# Fitting a nanobody to a phage tail assembly chaperone

The target is a phage tail assembly chaperone from Kaistia, or possibly one domain of it. Proteins of this kind help a phage build its tail.

Target sequence: MATREDPDEATRFVWDAFWCLTTDRPVGFATGPIPWTAIDRFAIRHRLDDADSFERFHALIRAMDSTYLDHLEREREKARKDQPHNGNA

The binder is a nanobody of 116 residues, whose three variable loops are called CDR1, CDR2 and CDR3.

Starting sequence: QVQLQESGGGLVQPGGSLRLSCAASGDIDSILGLGWYRQSPGKQRELVATILSGGLKLHVYSVKGRFTISRENAKNAWYLQMNSLKPEDTGVYYCHAFLFDGRDSWGQGTQVTVSS

In silico complex, binder last:
Amino acid sequence: MATREDPDEATRFVWDAFWCLTTDRPVGFATGPIPWTAIDRFAIRHRLDDADSFERFHALIRAMDSTYLDHLEREREKARKDQPHNGNA
Amino acid sequence: QVQLQESGGGLVQPGGSLRLSCAASGDIDSILGLGWYRQSPGKQRELVATILSGGLKLHVYSVKGRFTISRENAKNAWYLQMNSLKPEDTGVYYCHAFLFDGRDSWGQGTQVTVSS
Repeated sequence: MATREDPDEATRFVWDAFWCLTTDRPVGFATGPIPWTAIDRFAIRHRLDDADSFERFHALIRAMDSTYLDHLEREREKARKDQPHNGNA
Repeated sequence: QVQLQESGGGLVQPGGSLRLSCAASGDIDSILGLGWYRQSPGKQRELVATILSGGLKLHVYSVKGRFTISRENAKNAWYLQMNSLKPEDTGVYYCHAFLFDGRDSWGQGTQVTVSS
């Protein structure tokens, strides 16, 4: 029996999960992080509910989310620097 | 689209060292994270190490203390330093990239053989 902790399978699953979860960000915040409760519910739904599996999943999602939000902030800064003066200012 | 090319594989004696390189070309700025995988004869491909574009390391499996993943941004290159090599480390080593747009990419692999 293959273990649920197979690194190759877990990495592919976490990547897919990240893209699914990105729609669960709070709607009142333009670039808020993925909520812990969404991560937890997703993990439980997909049978990542033992402590080691959840801790790995949560840590990877948080790291991906942090990297993604930082990327978005860099793209936002790039657009601001490239913006000519607003004609409506 | 990102293309990945591994290099640095070869034949090495037990206890020796190798440094694998993964050179990336194309849409480099779209890489979210990069991982090294290996496939031993008759076995499934397994993750060895991964590093995110922000520099954070998430996994260094099965080879902790012997292998180290690193990145050199100036060359668009990632490395796997492999020390204290053992015959069970023999296999094809693959570079794999996850992109910010949800795509991924694999290299063709480089052979590492550890034998006397």

Residues are numbered sequentially along each chain, without an antibody numbering scheme. The site on the target is mostly helical and draws on two stretches, one from D8 to W19 and another from R56 to R74.

Every structure here is computed, and every effect on binding is inferred from how the modelled interface scores, with nothing measured. Each mutant is built on, and compared with, the best design so far, called the incumbent. The first incumbent is the starting nanobody, which the model cannot place reliably on the target.

## The binder's three loops

L52K, in CDR2, has lower predicted affinity than the start. It trades a hydrophobic side chain for a long, positively charged one. Neither design has a dependable placement, so there are no contacts to explain the difference.

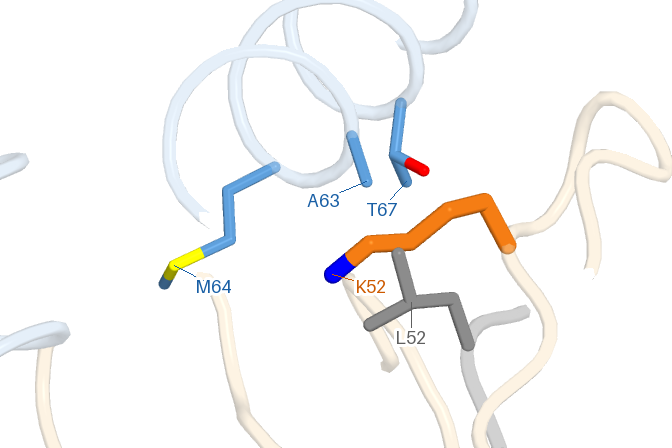
L52K near target A63, M64 and T67, with the old side chain in gray, the new one in orange and target residues in blue. The close-ups each come from a single predicted structure, whose polar contacts are dashed; only those that persist from model to model count as bonds in the text.

D101V, in CDR3, is also a predicted loss. Valine removes a negative charge from the loop, but the complex remains too uncertain to say why that should matter.

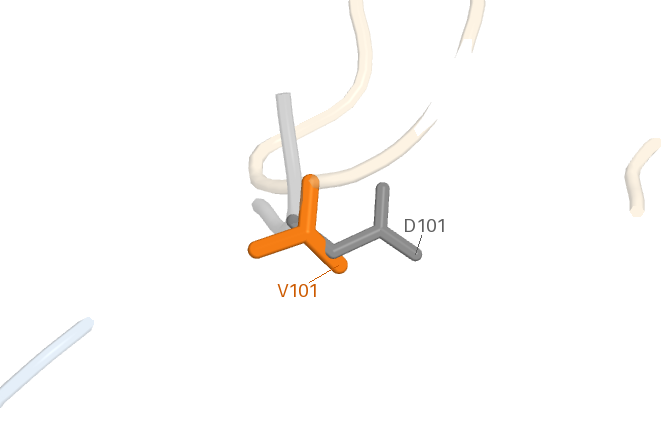
D101V with the two designs superposed and no target residue near enough to draw.

L32Q/F98S/D101T is inferior by the score. Two hydrophobic residues, in CDR1 and CDR3, become polar, and the aspartate again loses its charge. There is still no trustworthy binding mode, and the three effects cannot be separated.

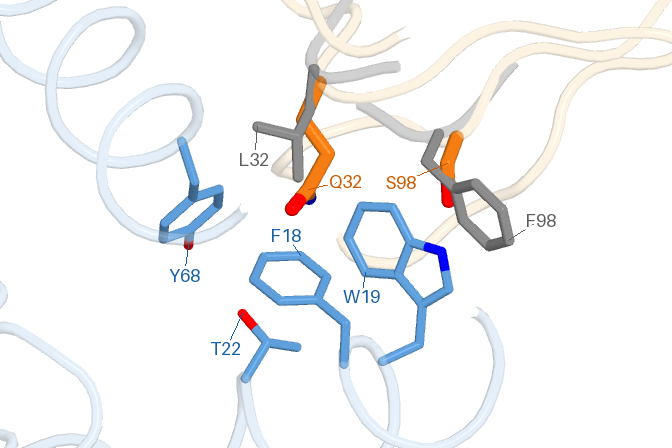
L32Q and F98S, superposed on the old binder, near target F18, W19, T22 and Y68.

## CDR2, CDR3 and the target's T67 to R74 stretch

S53D/F100Y has higher predicted affinity and becomes the incumbent. The nanobody now settles into a defined position. In CDR2, D53 forms a salt bridge with target R74, while in CDR3, Y100 rests against target T67, Y68 and H71. Tyrosine keeps phenylalanine's ring and adds a hydroxyl, which plausibly suits this partly polar patch. Since the changes arrive together, neither can claim the gain alone.

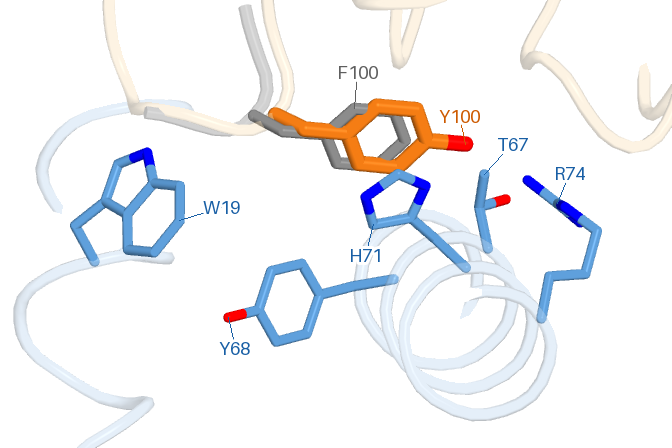
F100Y beside target W19, T67, Y68, H71 and R74.

L52I/Y100K brings a large predicted loss. In the incumbent, L52 lies against target A63 and M64, and Y100 covers its patch nearby. The mutant loses the defined placement altogether. Isoleucine branches closer to the backbone than leucine, and lysine offers a flexible, charged chain in place of a flat ring, so either could spoil the fit.

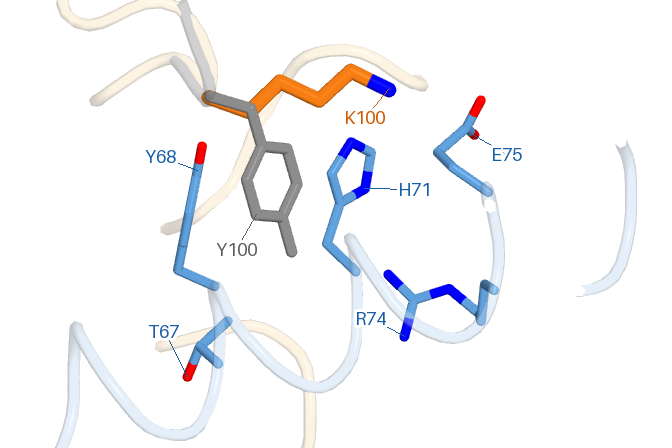
Y100K, superposed on the incumbent, near target T67, Y68, H71 and R74.

T50E/L52M/D53F is expected to be a much weaker binder, and the model can no longer dock it convincingly. The mutant puts a charge where T50 grazed target L60, reshapes the side chain facing target A63 and M64, and gives up the salt bridge to target R74. Any of these CDR2 changes could contribute.

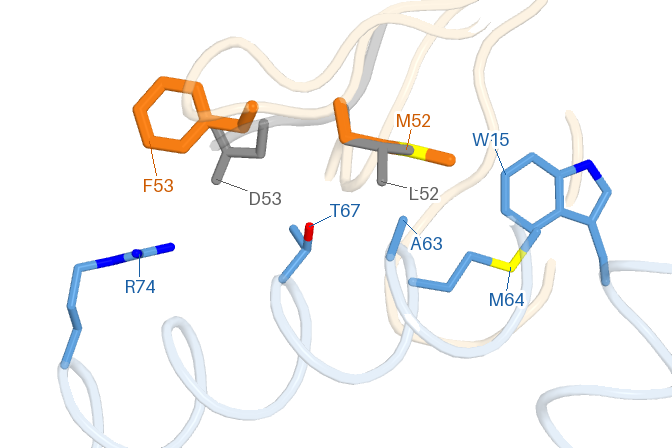
L52M and D53F, superposed on the incumbent, near target W15, A63, M64, T67 and R74.

D53A leaves predicted affinity about level, and the incumbent keeps D53. Alanine cannot pair with target R74 and only brushes target T67, yet this costs next to nothing. Salt bridges near solvent often contribute little, because water already serves both charges well. The result hints that F100Y mattered more in the earlier pair, although that change is never tested alone.

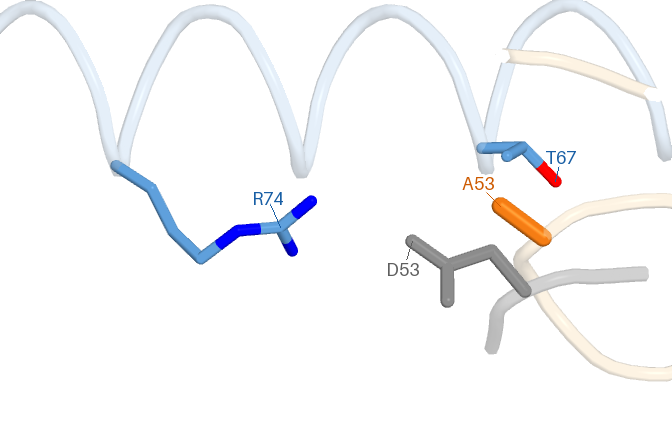
D53A beside target T67 and R74.

## Around the target's W15 and L60

L34I/L58F/H96Y is superior by the score, and all three changes are carried forward. Position 34, in CDR1, makes no consistent contact with the target in either form. In CDR2, F58 meets target L60 as the leucine did, and in CDR3, Y96 takes over the histidine's contact with target W15. The partners are the same, so the larger rings may simply cover these hydrophobic residues better. Which change matters most is unresolved.

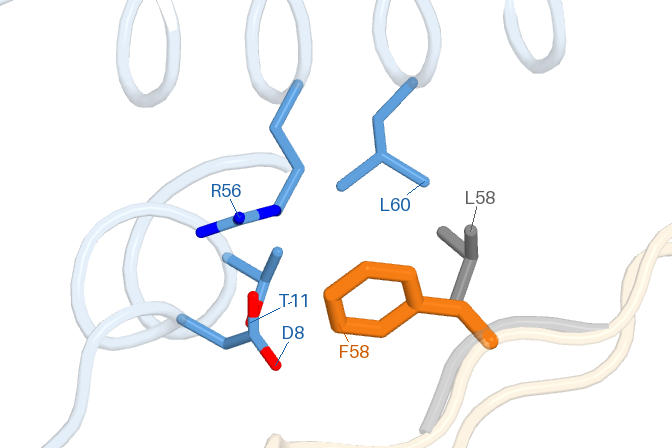
L58F, superposed on the old binder, near target D8, T11, R56 and L60.

F98G, in CDR3, gives a predicted gain and joins the incumbent. The phenylalanine pressed against target W15, F18, W19 and M64, whereas glycine only skims W15 and W19. Other contacts rearrange: binder L32 leaves target Y68 and picks up W15, binder Y61 reaches target R56, and binder Y37 loses a hydrogen bond to W15.

One reading is that the ring was crowding the interface, and removing it lets the rest of the nanobody sit better. Glycine's backbone freedom may help too. A residue can make many contacts and still be worth replacing.

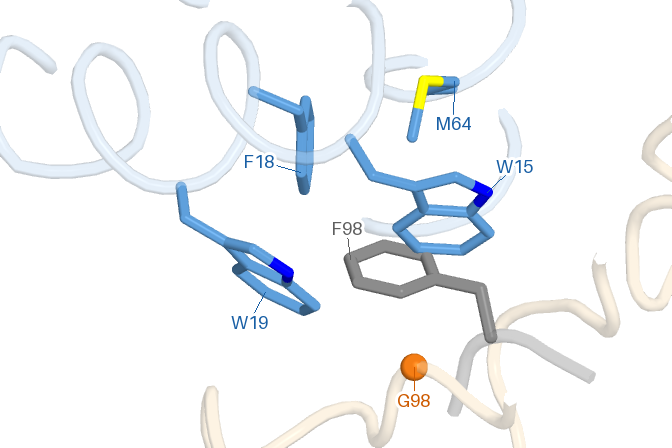
F98G beside target W15, F18, W19 and M64.

## CDR2 and its neighbors along the target's A63 to R74 stretch

With L56N/Y100R, predicted affinity is far lower and the binding mode becomes uncertain. In CDR2, L56 had only a glancing contact with target A63, while Y100 had a broad one with target T67, Y68 and H71. That makes the lost ring the likelier cause. Like lysine earlier, arginine also brings a positive charge toward target R74, though neither is tested by itself.

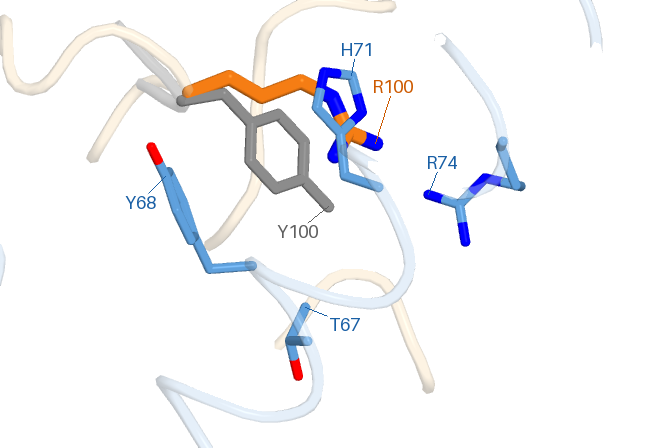
Y100R, superposed on the incumbent, near target T67, Y68, H71 and R74.

L52Y/G54F is far inferior by the score. The incumbent's L52 nestles against target A63, M64 and T67, with G54 just reaching T67. With rings at both positions, the nanobody has no reliable placement, perhaps because CDR2 lies too close to the helix to fit the extra bulk.

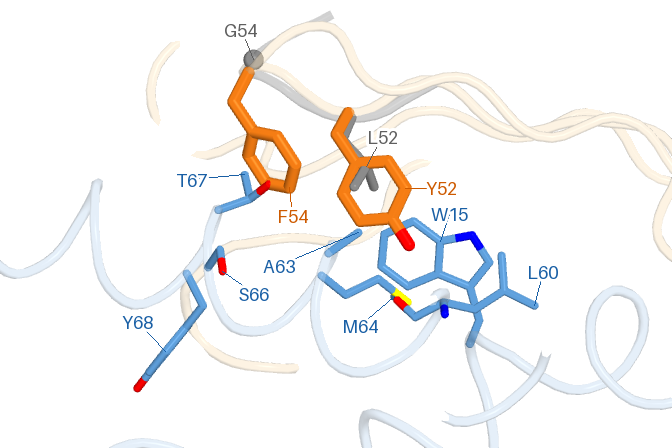
L52Y and G54F, superposed on the incumbent, near target W15, A63, M64, T67 and Y68.

D53A, now on the current incumbent, again makes no real difference to predicted affinity and is not adopted. The salt bridge to target R74 gives way to a faint contact with T67, and binder L32 regains target Y68. The bridge thus appears dispensable in two different backgrounds.

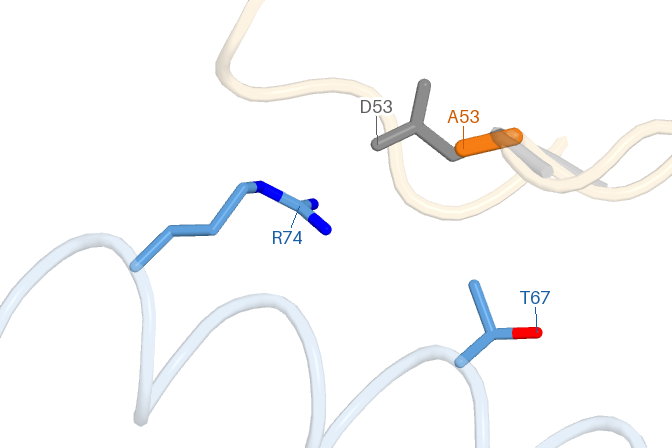
D53A on this incumbent, beside target T67 and R74.

## Binder positions 56, 58 and 96

L56P/F58L/Y96N is expected to be a weaker binder. Proline gives up the light touch on target A63, while L58 still meets target L60. The clearest difference is at position 96, where tyrosine lay against target W15 and hydrogen-bonded to W19, but asparagine only grazes target R12. The nanobody moves, bringing its Y37 against R12 and its D104 into a salt bridge with that arginine. These new contacts apparently fail to compensate, although the loss cannot be pinned on one change.

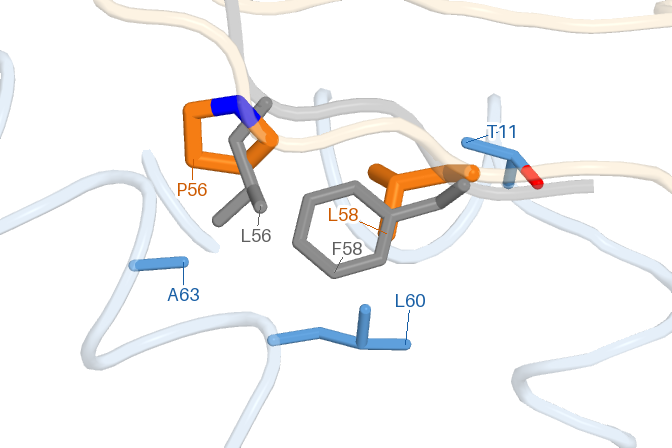
F58L and L56P near target T11, L60 and A63.

L56V has higher predicted affinity and becomes the incumbent. Valine makes the same marginal contact with target A63 as leucine did, and binder L32 adds a contact with target Y68. The local contacts do not explain the gain, and D53A restored that same Y68 contact without benefit. The shorter, branched side chain may subtly influence the shape of CDR2.

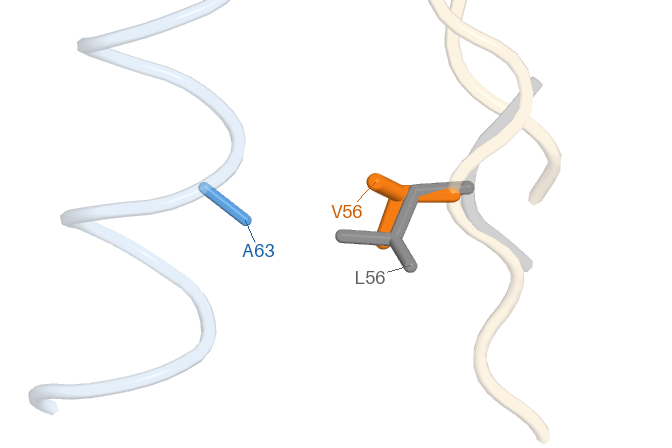
L56V beside target A63.

Y96F is a predicted loss. Only a hydroxyl is removed, and the ring still lies against target W15, but the nanobody sits differently. Its framework residue E46 loses a salt bridge to target R12, and its L47 loses contact with R12 and W15. Binder Y37 and R45 meet target T11 instead, with Y37 hydrogen-bonding to the backbone there.

The hydroxyl may help set the binder's orientation. How it would do so is unclear, since Y96 shows no hydrogen bond to the target in this incumbent.

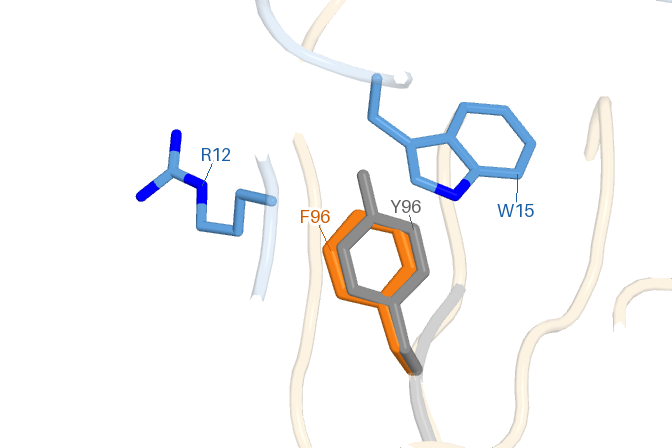
Y96F, superposed on the old binder, near target R12 and W15.

## CDR1 and CDR2 between the target's W15 and T67

D29E/L52Q has much lower predicted affinity, and the model cannot settle on a placement. In CDR1, D29 only skirted target H71, and glutamate preserves its charge. L52, by contrast, touched target W15, A63, M64 and T67. Putting a polar amide into that largely hydrophobic spot is the more plausible problem.

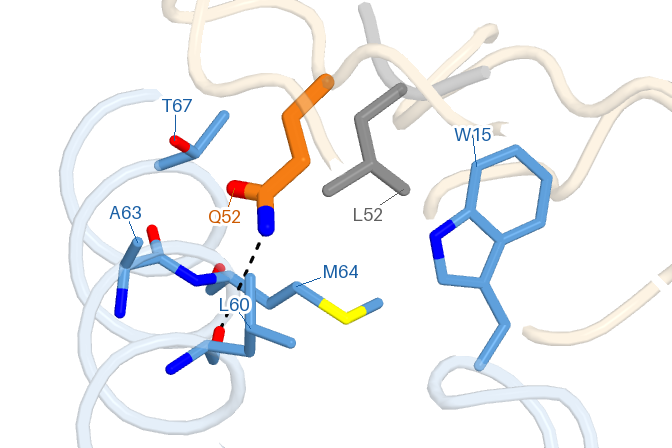
L52Q near target W15, L60, A63, M64 and T67.

L32I/G33R/L52A produces a large predicted loss, again leaving no dependable complex. The incumbent's L32 contacts target W15, F18, W19, T67 and Y68, and its G33 just touches W15. The mutant reshapes that leucine, places a bulky charged residue next to it, and removes most of L52's side chain. All three changes border target W15, and any could disrupt the fit.

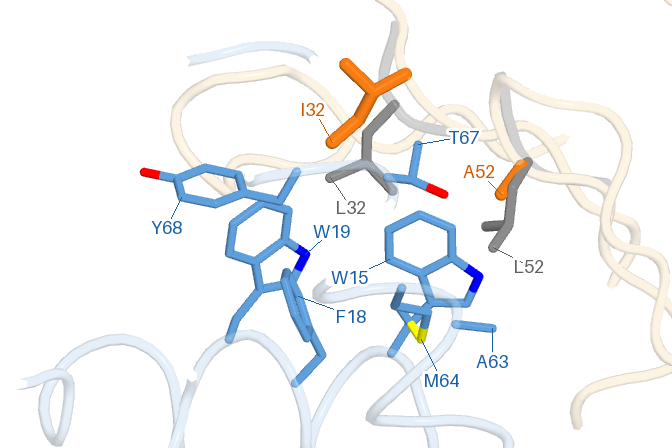
L32I and L52A, superposed on the incumbent, near target W15, F18, W19, A63, M64, T67 and Y68.

## What this target wants from a binder

The best design is the incumbent carrying L34I/S53D/L56V/L58F/H96Y/F98G/F100Y. It is expected to be a far stronger binder than the start, though its modelled interface is only moderately certain.

Final sequence: QVQLQESGGGLVQPGGSLRLSCAASGDIDSILGIGWYRQSPGKQRELVATILDGGVKFHVYSVKGRFTISRENAKNAWYLQMNSLKPEDTGVYYCYAGLYDGRDSWGQGTQVTVSS

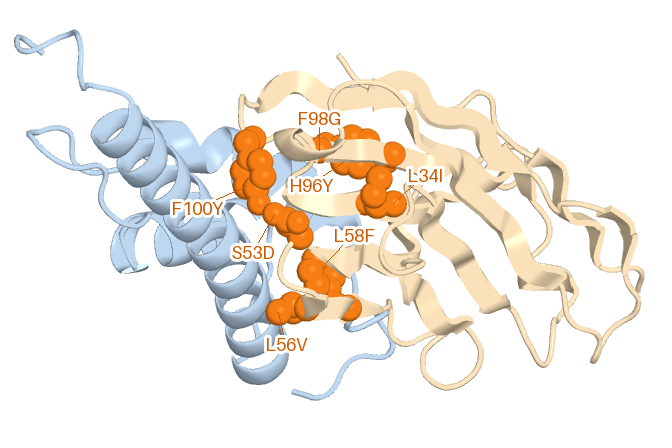
The final complex, with the target in pale blue, the binder in pale orange and side chains that differ from the start as orange spheres.

The predictions favor a hydrophobic center built around target W15. Binder L32, L47, L52 and Y96 all lie against it, and T50 adds a hydrogen bond. Leucine is the choice to keep at 32 and 52. Every mutant replacing either is predicted to be weaker, although all but L52K carry other changes as well.

Aromatic side chains are favored at three binder positions. Y100 covers target T67, Y68 and H71, and F58 reaches target T11, V14, L60 and M64. At 96, tyrosine is preferred even over phenylalanine. Less bulk is favored elsewhere, with glycine over phenylalanine at 98 and valine over leucine at 56.

The binder's framework supports the other end of the site. E46 forms a salt bridge with target R12, V60 contacts target D8, T11 and R12, and the backbones of Y61 and S62 hydrogen-bond to target D8. Nearby, the backbone of binder H59 bonds to target R56. None of these positions is tested directly. The salt bridge from binder D53 to target R74 is tested, and looks optional.

The predictions argue against charged or polar residues at 52, added bulk at 52 and 54 together, and a positive side chain in place of Y100, though most of that evidence comes from combined changes. Overall, they favor a close hydrophobic fit around target W15, with a tyrosine ring laid over the target's T67, Y68 and H71.